The starting design is a 65-residue helical minibinder set against a Cupin 2 conserved barrel domain protein from Akkermansia.

Target sequence, possibly one domain of the protein: MDAFSSIPNHTGFTARNLFMDRQEILRGGAFAKIAPGGGGPLSPHRHAHAHLFIVTRGTISVMLDGEERTVHEYESQLVPGGVLHAVWNRNTEPAEILGLTLETPSSPTSSI

Starting design: MTEEELLELAEKNPEEALKILMKMIKESGIDLSELTSEIREIISKIAEKVYIRRLKKAKKKKSSQ

The predicted pose of the binder on its target:
């Protein structure tokens, strides 16, 4: 069992991996705890992989290319690859999320 | 709701299936940091369907511009 660990360029944000090194659309993912006022990264970032953030406790705010969206408990927010993003817990209560990493699978050519 | 019923719902409405799954896990008192491999696989199947469905919606929005 992995311990919870801090994430670089985040504050009040600890995570434990649940999915690692998968060869499927879901490539990875972690369970994360976000203290009140916590989140990250401090400078919003982007990468080729997509994320699906699933809120399991509390409410979070997700920044997407400069636009902020509130994501409530049991809701989820997709961050497509290449979209600038950050996640913040702007409430006074702790929040918890599943942060999933997803890629387009290596699949045969799609039908038209 | 059983796993089979949940996966069947996920074919029609994966976002609703995901909400139900997360509620069931929480209401059962299962620690999300200590999930079994079986539960992790169910999560992965439903989350992948959510992802694919949202990608399709994004493509439709672009083409209807």
């Amino acid at each position: 069992m992995d311990a919870f660990s801090s994430i670089p360029n985040h504050t009040g944000f600890t995570a434990r991996n649940l999915f690692m090194d998968r060869q499927e659309i879901l490539r990875g993912g972690a369970f994360a705890k976000i203290a009140p006022g916590g989140g990250g990264p401090l400078s919003p970032h982007r990468h080729a992989h997509a994320h699906l953030f699933i809120v399991t406790r509390g409410t979070i705010s997700v920044m997407l290319d400069g636009e902020e969206r509130t994501v409530h408990e049991y809701e989820s927010q997709l961050v497509p690859g290449g979209v600038l993003h950050a996640v913040w817990n702007r409430n006074t209560e702790p929040a918890e999320i599943l942060g999933l990493t997803l890629e387009t699978p290596s699949s045969p050519t799609s039908s038209i | 709701m059983t796993e089979e019923e949940l996966l069947e719902l996920a074919e029609k409405n994966p976002e609703e299936a995901l909400k139900i799954l997360m509620k069931m896990i929480k209401e059962s008192g299962i620690d999300l940091s200590e999930l079994t491999s079986e539960i992790r696989e169910i999560i992965s199947k439903i989350a992948e369907k959510v992802y694919i469905r949202r990608l399709k919606k994004a493509k439709k929005k672009k083409s209807s511009q």

Every structure and binding outcome here is a computational estimate, and none has been measured.

The binder meets the target with its second and third helices and the loop between them. From helix 2, L18 and M22 rest on target I54, while K26 forms a salt bridge with target E73. Loop residues L32 and S33 cover target F31. Along helix 3, R40 and I43 lie against target F19, V50 meets target L52, and Y51 sits among target I25, A50, L78, L102 and E103. This design is the first lead, and each step mutates the current lead.

## Step 1: K19M + L35V + S44W + Y51F

K19M + L35V + S44W + Y51F scores far below the starting design and is dropped. The variant cannot be placed reliably on the target, so only the old contacts offer clues. Binder S44 had a hydrogen bond to target R22 and becomes much bulkier, while binder Y51 loses its hydroxyl near target E103. Either could matter, but the four mutations cannot be separated.

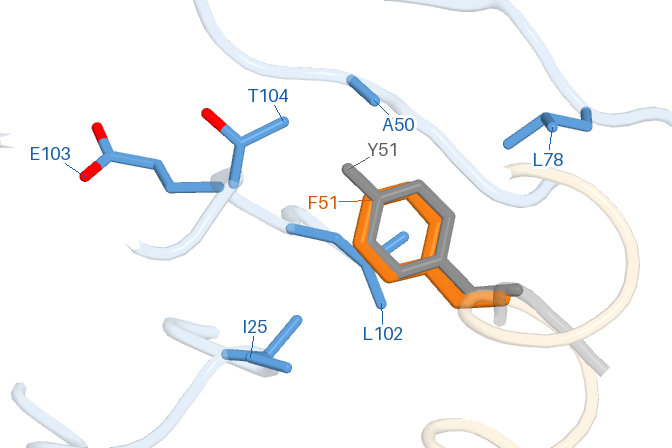
Binder Y51F, with the old side chain in gray and the new in orange, among target I25, A50, L78, L102, E103 and T104 in blue. These views use one predicted model apiece and draw its polar contacts as dashes; the discussion ignores those that don't recur across predictions.

## Step 2: L18Y + M22Y + K23V + S44D

L18Y + M22Y + K23V + S44D is a large predicted loss, with no dependable bound model. In the current lead, binder L18 and M22 share target I54, and M22 also reaches target Y74 and L98. Two tyrosines may overcrowd this hydrophobic patch, though the other mutations could also contribute.

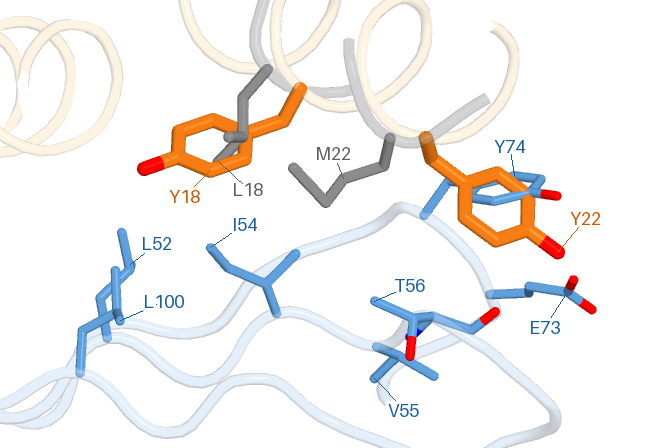
Binder L18Y + M22Y, overlaid on the earlier pose, near target L52, I54, T56 and Y74.

## Step 3: E48Y + Y51H

With E48Y + Y51H, the design is predicted to bind far worse, and its placement becomes uncertain. Binder E48 had a hydrogen bond to the backbone of target L26, and both original residues touched target I25. A smaller, more polar histidine may suit target L78 and L102 poorly, but neither mutation is tested alone.

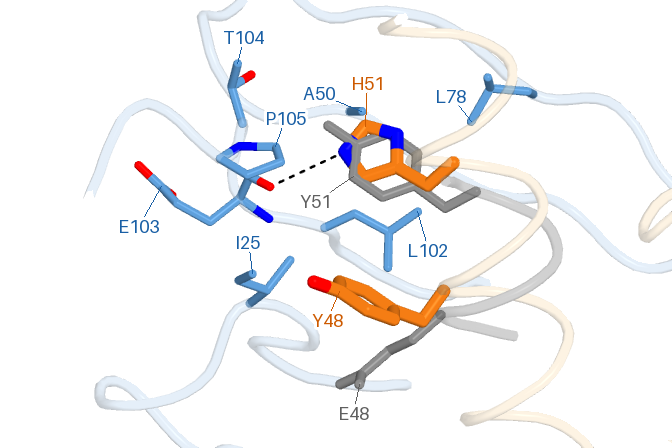
Binder E48Y + Y51H beside target I25, A50, L78, L102 and P105.

## Step 4: L18Y + L32S

The L18Y + L32S variant is expected to be a much weaker binder, and no convincing complex emerges. Serine removes the hydrophobic side chain that lay on target F31 and T56, while tyrosine adds bulk at target I54. L18Y also appears in step 2, which makes it a suspect without isolating it.

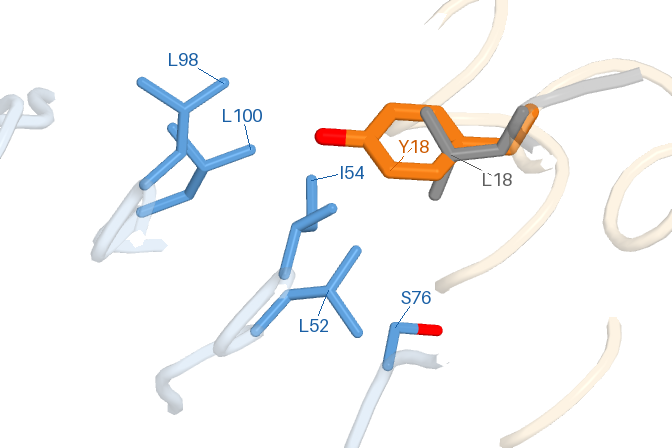
Binder L18Y, superimposed on the earlier pose, with target L52, I54, S76, L98 and L100.

## Step 5: K19R

K19R scores about level with the current lead and is not kept. Arginine leans on target Y74 as lysine did, so the two long, positive side chains seem interchangeable here. The backbone hydrogen bond from binder S33 to target R16 disappears without an evident net cost.

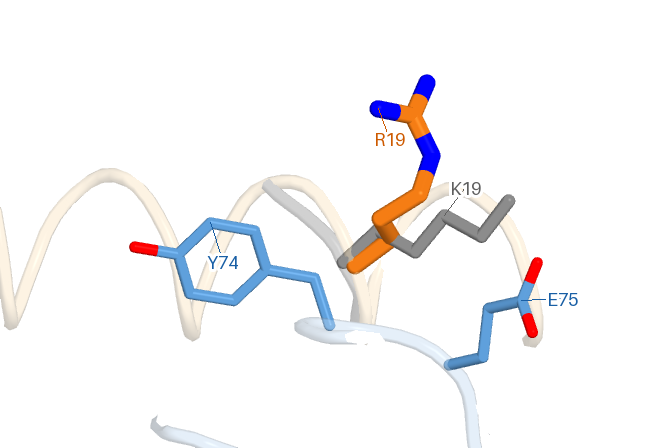
Binder K19R next to target Y74 and E75.

## Step 6: E41Q

E41Q leaves predicted binding essentially unchanged. Neither side chain holds a steady contact with the target. Binder E48 no longer sits close to the like-charged target E24, but this brings no evident benefit, and the starting design remains the current lead.

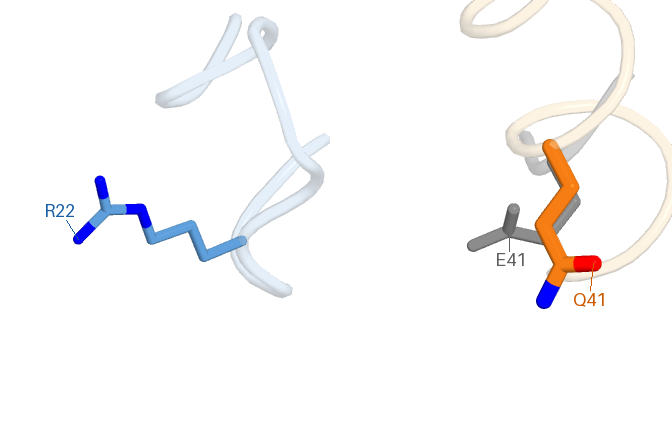
Binder E41Q shown with target R22.

## Step 7: R40V + E48V

R40V + E48V is predicted to bind worse and is set aside. Binder V40 still reaches target F19 but not target L18. Binder V48 keeps target I25 and escapes the like charge of target E24, yet gives up both packing and a hydrogen bond at target L26. Valine may be too short at one or both sites. Binder M22, K23 and S33 also lose contacts.

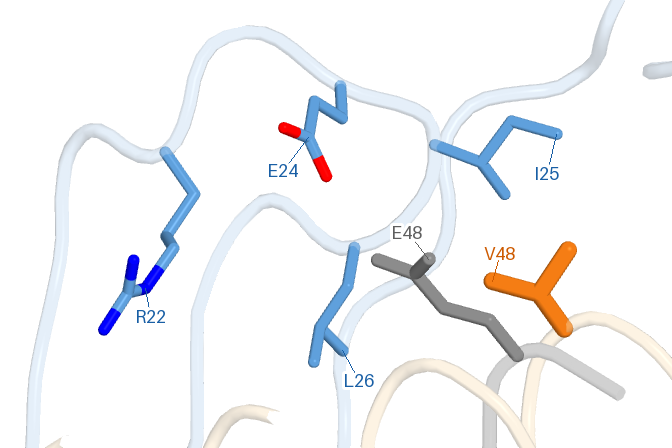
Binder E48V with target R22, E24, I25 and L26.

## Step 8: S33G + A58M

S33G + A58M is a predicted gain and becomes the current lead. Binder G33 gives up serine's contacts with target F4 and F31 but keeps the backbone hydrogen bond to target R16. Binder M58 reaches target P80, where alanine had no steady contact. The benefit could come from this added hydrophobic contact, from glycine's backbone freedom in the loop, or from both.

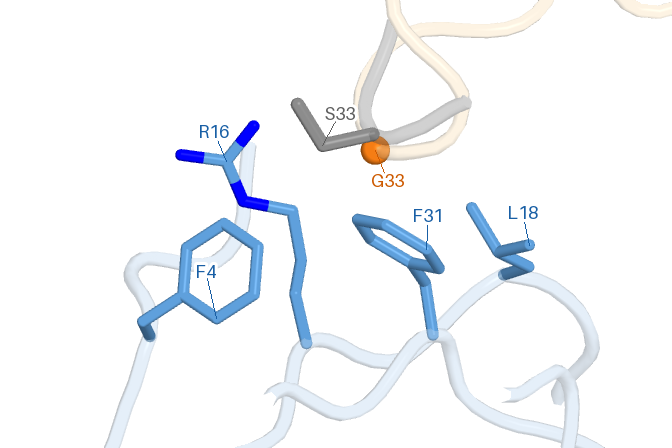
Binder S33G near target F4, R16, L18 and F31.

## Step 9: K19E + R40P

K19E + R40P scores below the current lead. Binder E19 lets go of target Y74. Binder P40 loses everything that arginine supplies in the current lead: contact with target L18 and F19, and a hydrogen bond to the backbone of that leucine. The binder shifts, gaining contacts through its L35, T36 and I39 while losing others along helix 2. Proline may also distort helix 3, though its share of the loss is unknown.

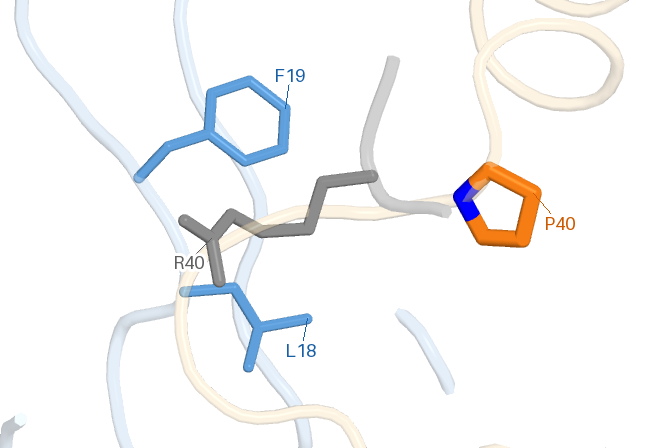
Binder R40P beside target L18 and F19.

## Step 10: A47P

A47P produces a large predicted loss and leaves no reliable bound arrangement. Binder A47 only grazed target L26, L52 and L100, so lost packing is an unlikely explanation. Proline has no backbone NH to donate a helical hydrogen bond, and probably disrupts helix 3 in the middle of its binding face.

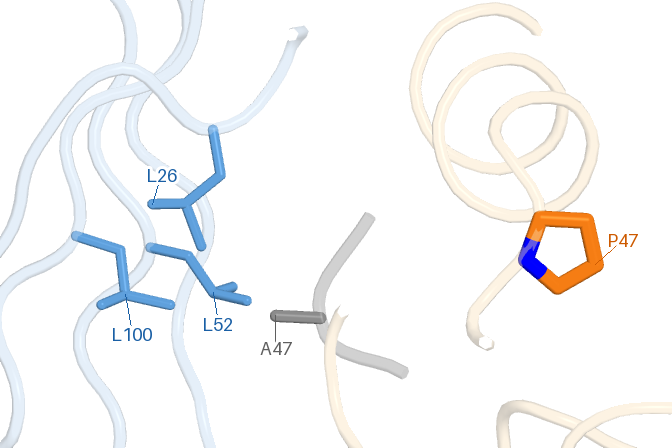
Binder A47P, overlaid on the earlier pose, facing target L26, L52 and L100.

## Step 11: L32F

L32F is predicted to bind better and is carried forward. Phenylalanine retains leucine's contacts with target F31 and T56 and extends to target L98. As the only mutation, it earns the credit, most likely because its ring fills this aromatic and aliphatic patch more completely.

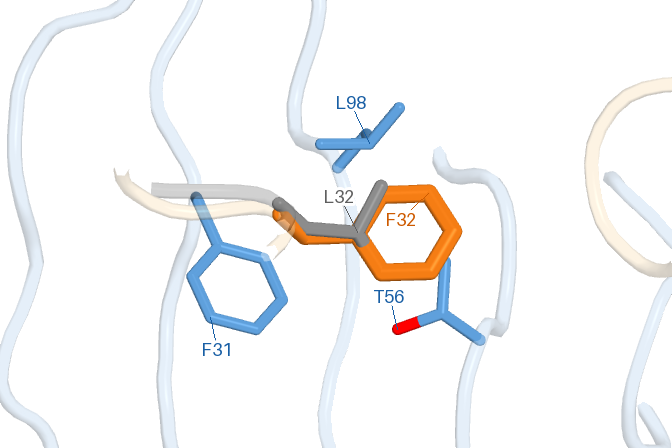
Binder L32F against target F31, T56 and L98.

## Step 12: L35P

The L35P variant is expected to be a weaker binder. Proline makes fuller contact with target L18 than leucine did, but binder R40 loses its hydrogen bond to that residue's backbone. A salt bridge that the current lead makes between binder E41 and target R22 also goes. A stiffer loop may hold the start of helix 3 less favorably.

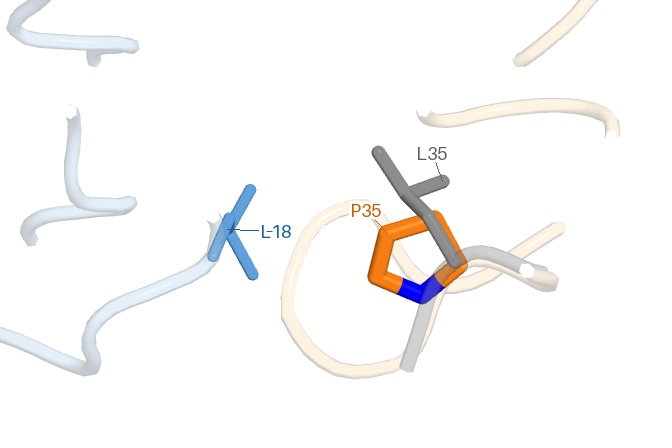
Binder L35P next to target L18.

## Step 13: I52Y

I52Y makes no appreciable difference to predicted binding and is not adopted. Tyrosine firms up a marginal contact with target I25, and binder L35 settles onto target L18. Meanwhile binder E48 loses its packing and hydrogen bond with target L26, so the changes may cancel.

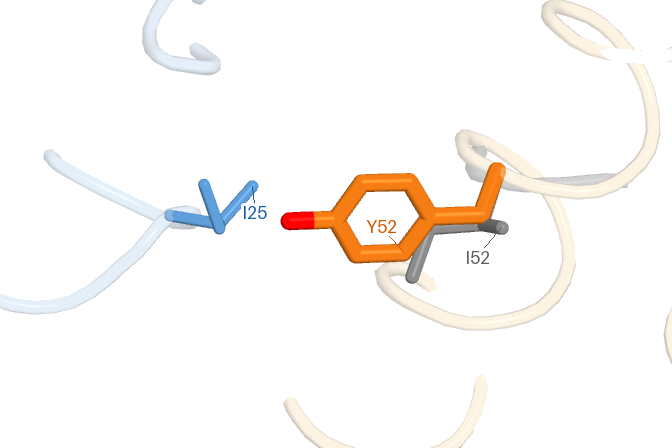
Binder I52Y beside target I25.

## Step 14: E3P + S44A

E3P + S44A scores on a par with the current lead, which stays. Binder position 3 has no steady target contact either way. At binder position 44, serine and alanine alike only brush target F19, R22 and L26, suggesting that the hydroxyl is dispensable in this design.

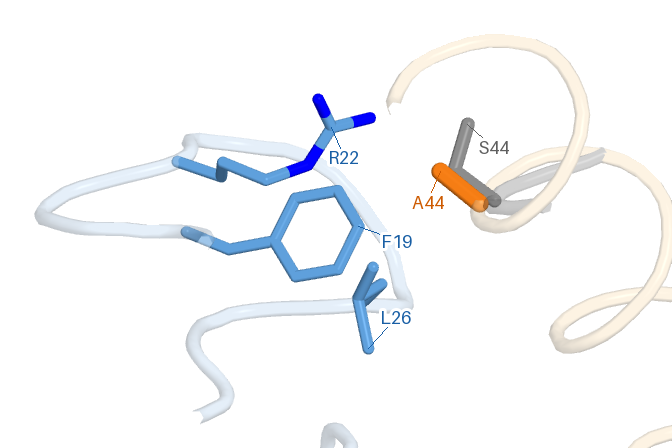
Binder S44A near target F19, R22 and L26.

## Step 15: K19R + K26D + F32I + L55A

K19R + K26D + F32I + L55A is a predicted loss. Binder R19 gains a salt bridge to target E75. Binder D26, however, trades the salt bridge to target E73 and the hydrogen bond to the target T56 backbone for a hydrogen bond to target Y74. Placing an acid near target E73 is a plausible cause, though not the only one. Binder I32 meets the same partners without a ring, A55 loses a faint contact with target P105, and R40 loses its hydrogen bond to target L18.

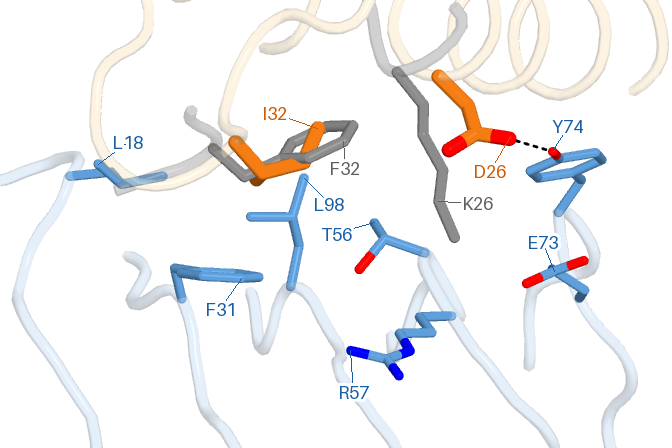
Binder K26D + F32I with target F31, T56, E73, Y74 and L98.

## Step 16: E15D + E34W + I52Y + R54Q

E15D + E34W + I52Y + R54Q scores above the current lead and replaces it. Binder Q54 preserves arginine's hydrogen bonds to target S76 and its contact with target L78, and adds a hydrogen bond to the L78 backbone. An amide can both donate and accept, which suits exposed strand backbone. Binder W34 lies against target R16 in place of a salt bridge, while binder D15 and Y52 make only glancing contact.

Elsewhere, binder L35 engages target L18, and binder L55 engages target L78 and P80. Binder E41 loses its salt bridge to target R22, and binder E48 parts from target L26. I52Y was neutral alone, which points toward the other mutations without singling one out.

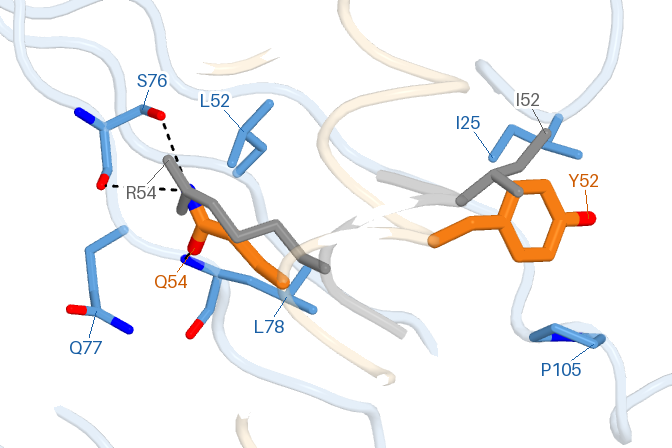
Binder I52Y + R54Q among target I25, L52, S76, Q77, L78 and P105.

## Step 17: K26N + F32M + I43K + A47M

K26N + F32M + I43K + A47M is predicted to bind far worse, with no trustworthy model of the complex. The binder loses the charge that paired with target E73 and the ring that met target F31. It also puts a lysine where isoleucine touched target F19, and enlarges its own small A47. Any of these could contribute.

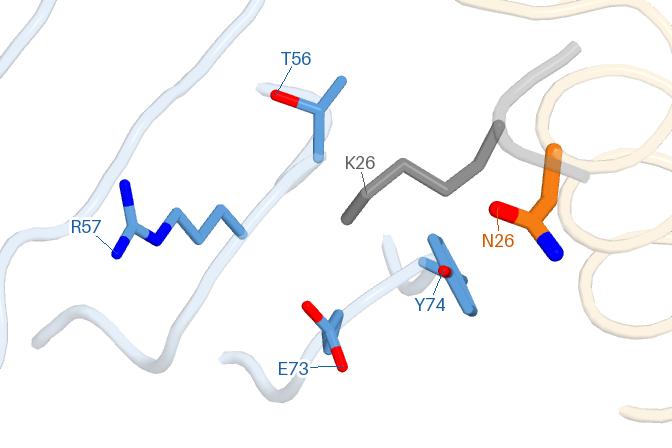
Binder K26N, superimposed on the earlier pose, near target T56, R57, E73 and Y74.

## Step 18: F32W + V50S

F32W + V50S scores below the current lead and is discarded. Tryptophan reaches the same target residues as phenylalanine, whereas serine retains little of valine's contact with target L52. Binder W34 comes off target R16, and binder L35 and R40 off target L18, although binder S44 and Q54 gain contacts. The larger ring may displace the loop, and serine may cover the hydrophobic surface poorly.

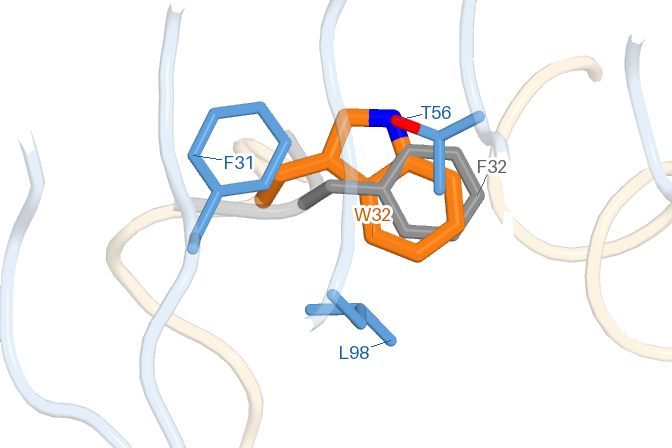
Binder F32W against target F31, T56 and L98.

## Step 19: A47F + E48F

A47F + E48F brings a large predicted loss, so the current lead stands. Binder F47 now contacts target L26, L52, I54 and L100, and binder F48 keeps target I25. Yet the loop loses its G33 and W34 contacts with target R16 and its L35 contact with target L18, gaining only a salt bridge from binder D31 to target R16. Added bulk under helix 3 may lever the loop out of place, outweighing the local packing.

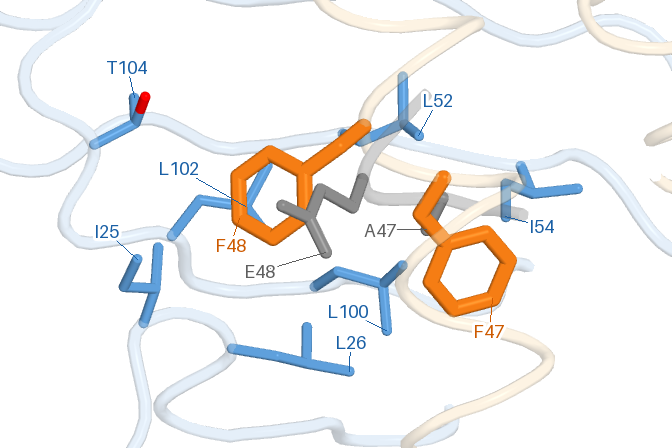
Binder A47F + E48F among target I25, L26, L52, I54 and L100.

## The final design and what the target wants

The best design is the lead from step 16, which carries E15D + L32F + S33G + E34W + I52Y + R54Q + A58M. It is predicted to bind far better than the start, and its interface is modelled with confidence.

Final design: MTEEELLELAEKNPDEALKILMKMIKESGIDFGWLTSEIREIISKIAEKVYYRQLKKMKKKKSSQ

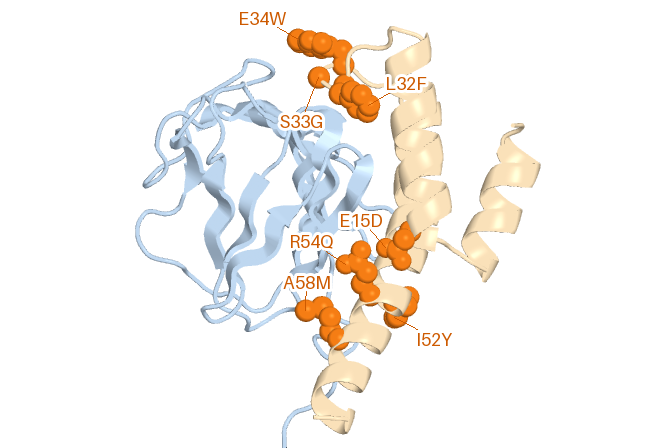
The whole final complex, with the target in pale blue, the binder in pale orange and the side chains that differ from the start as orange spheres.

The predictions favor broad hydrophobic coverage of the target's strands. The clearest single preference is phenylalanine at binder position 32, over target F31, T56 and L98. Aliphatic side chains carry much of the rest: binder L18 and M22 on target I54, I43 on target F19, V50 on target L52, and L55 and M58 on target L78 and P80. Binder Y51 supplies a ring among target I25, L78, L102 and P105.

Around this surface, the favored design has lysine at binder position 26 for target E73 and the T56 backbone, and glutamine at 54 for target S76 and L78. A long arginine at binder position 40 spans target L18 and F19, while the binder's G33 backbone and W34 ring hold target R16. Apart from F32, these choices rest on modelled contacts and combined mutations, so they are less certain individually.

The predictions also favor keeping alanine at binder position 47 and avoiding proline at 35, 40 and 47. More tentatively, they argue against tyrosine at 18, loss of the positive charge at 26, and polar replacements at 32, 43 and 50. Extra contact at one position appears worthwhile only when the loop and both helices stay seated.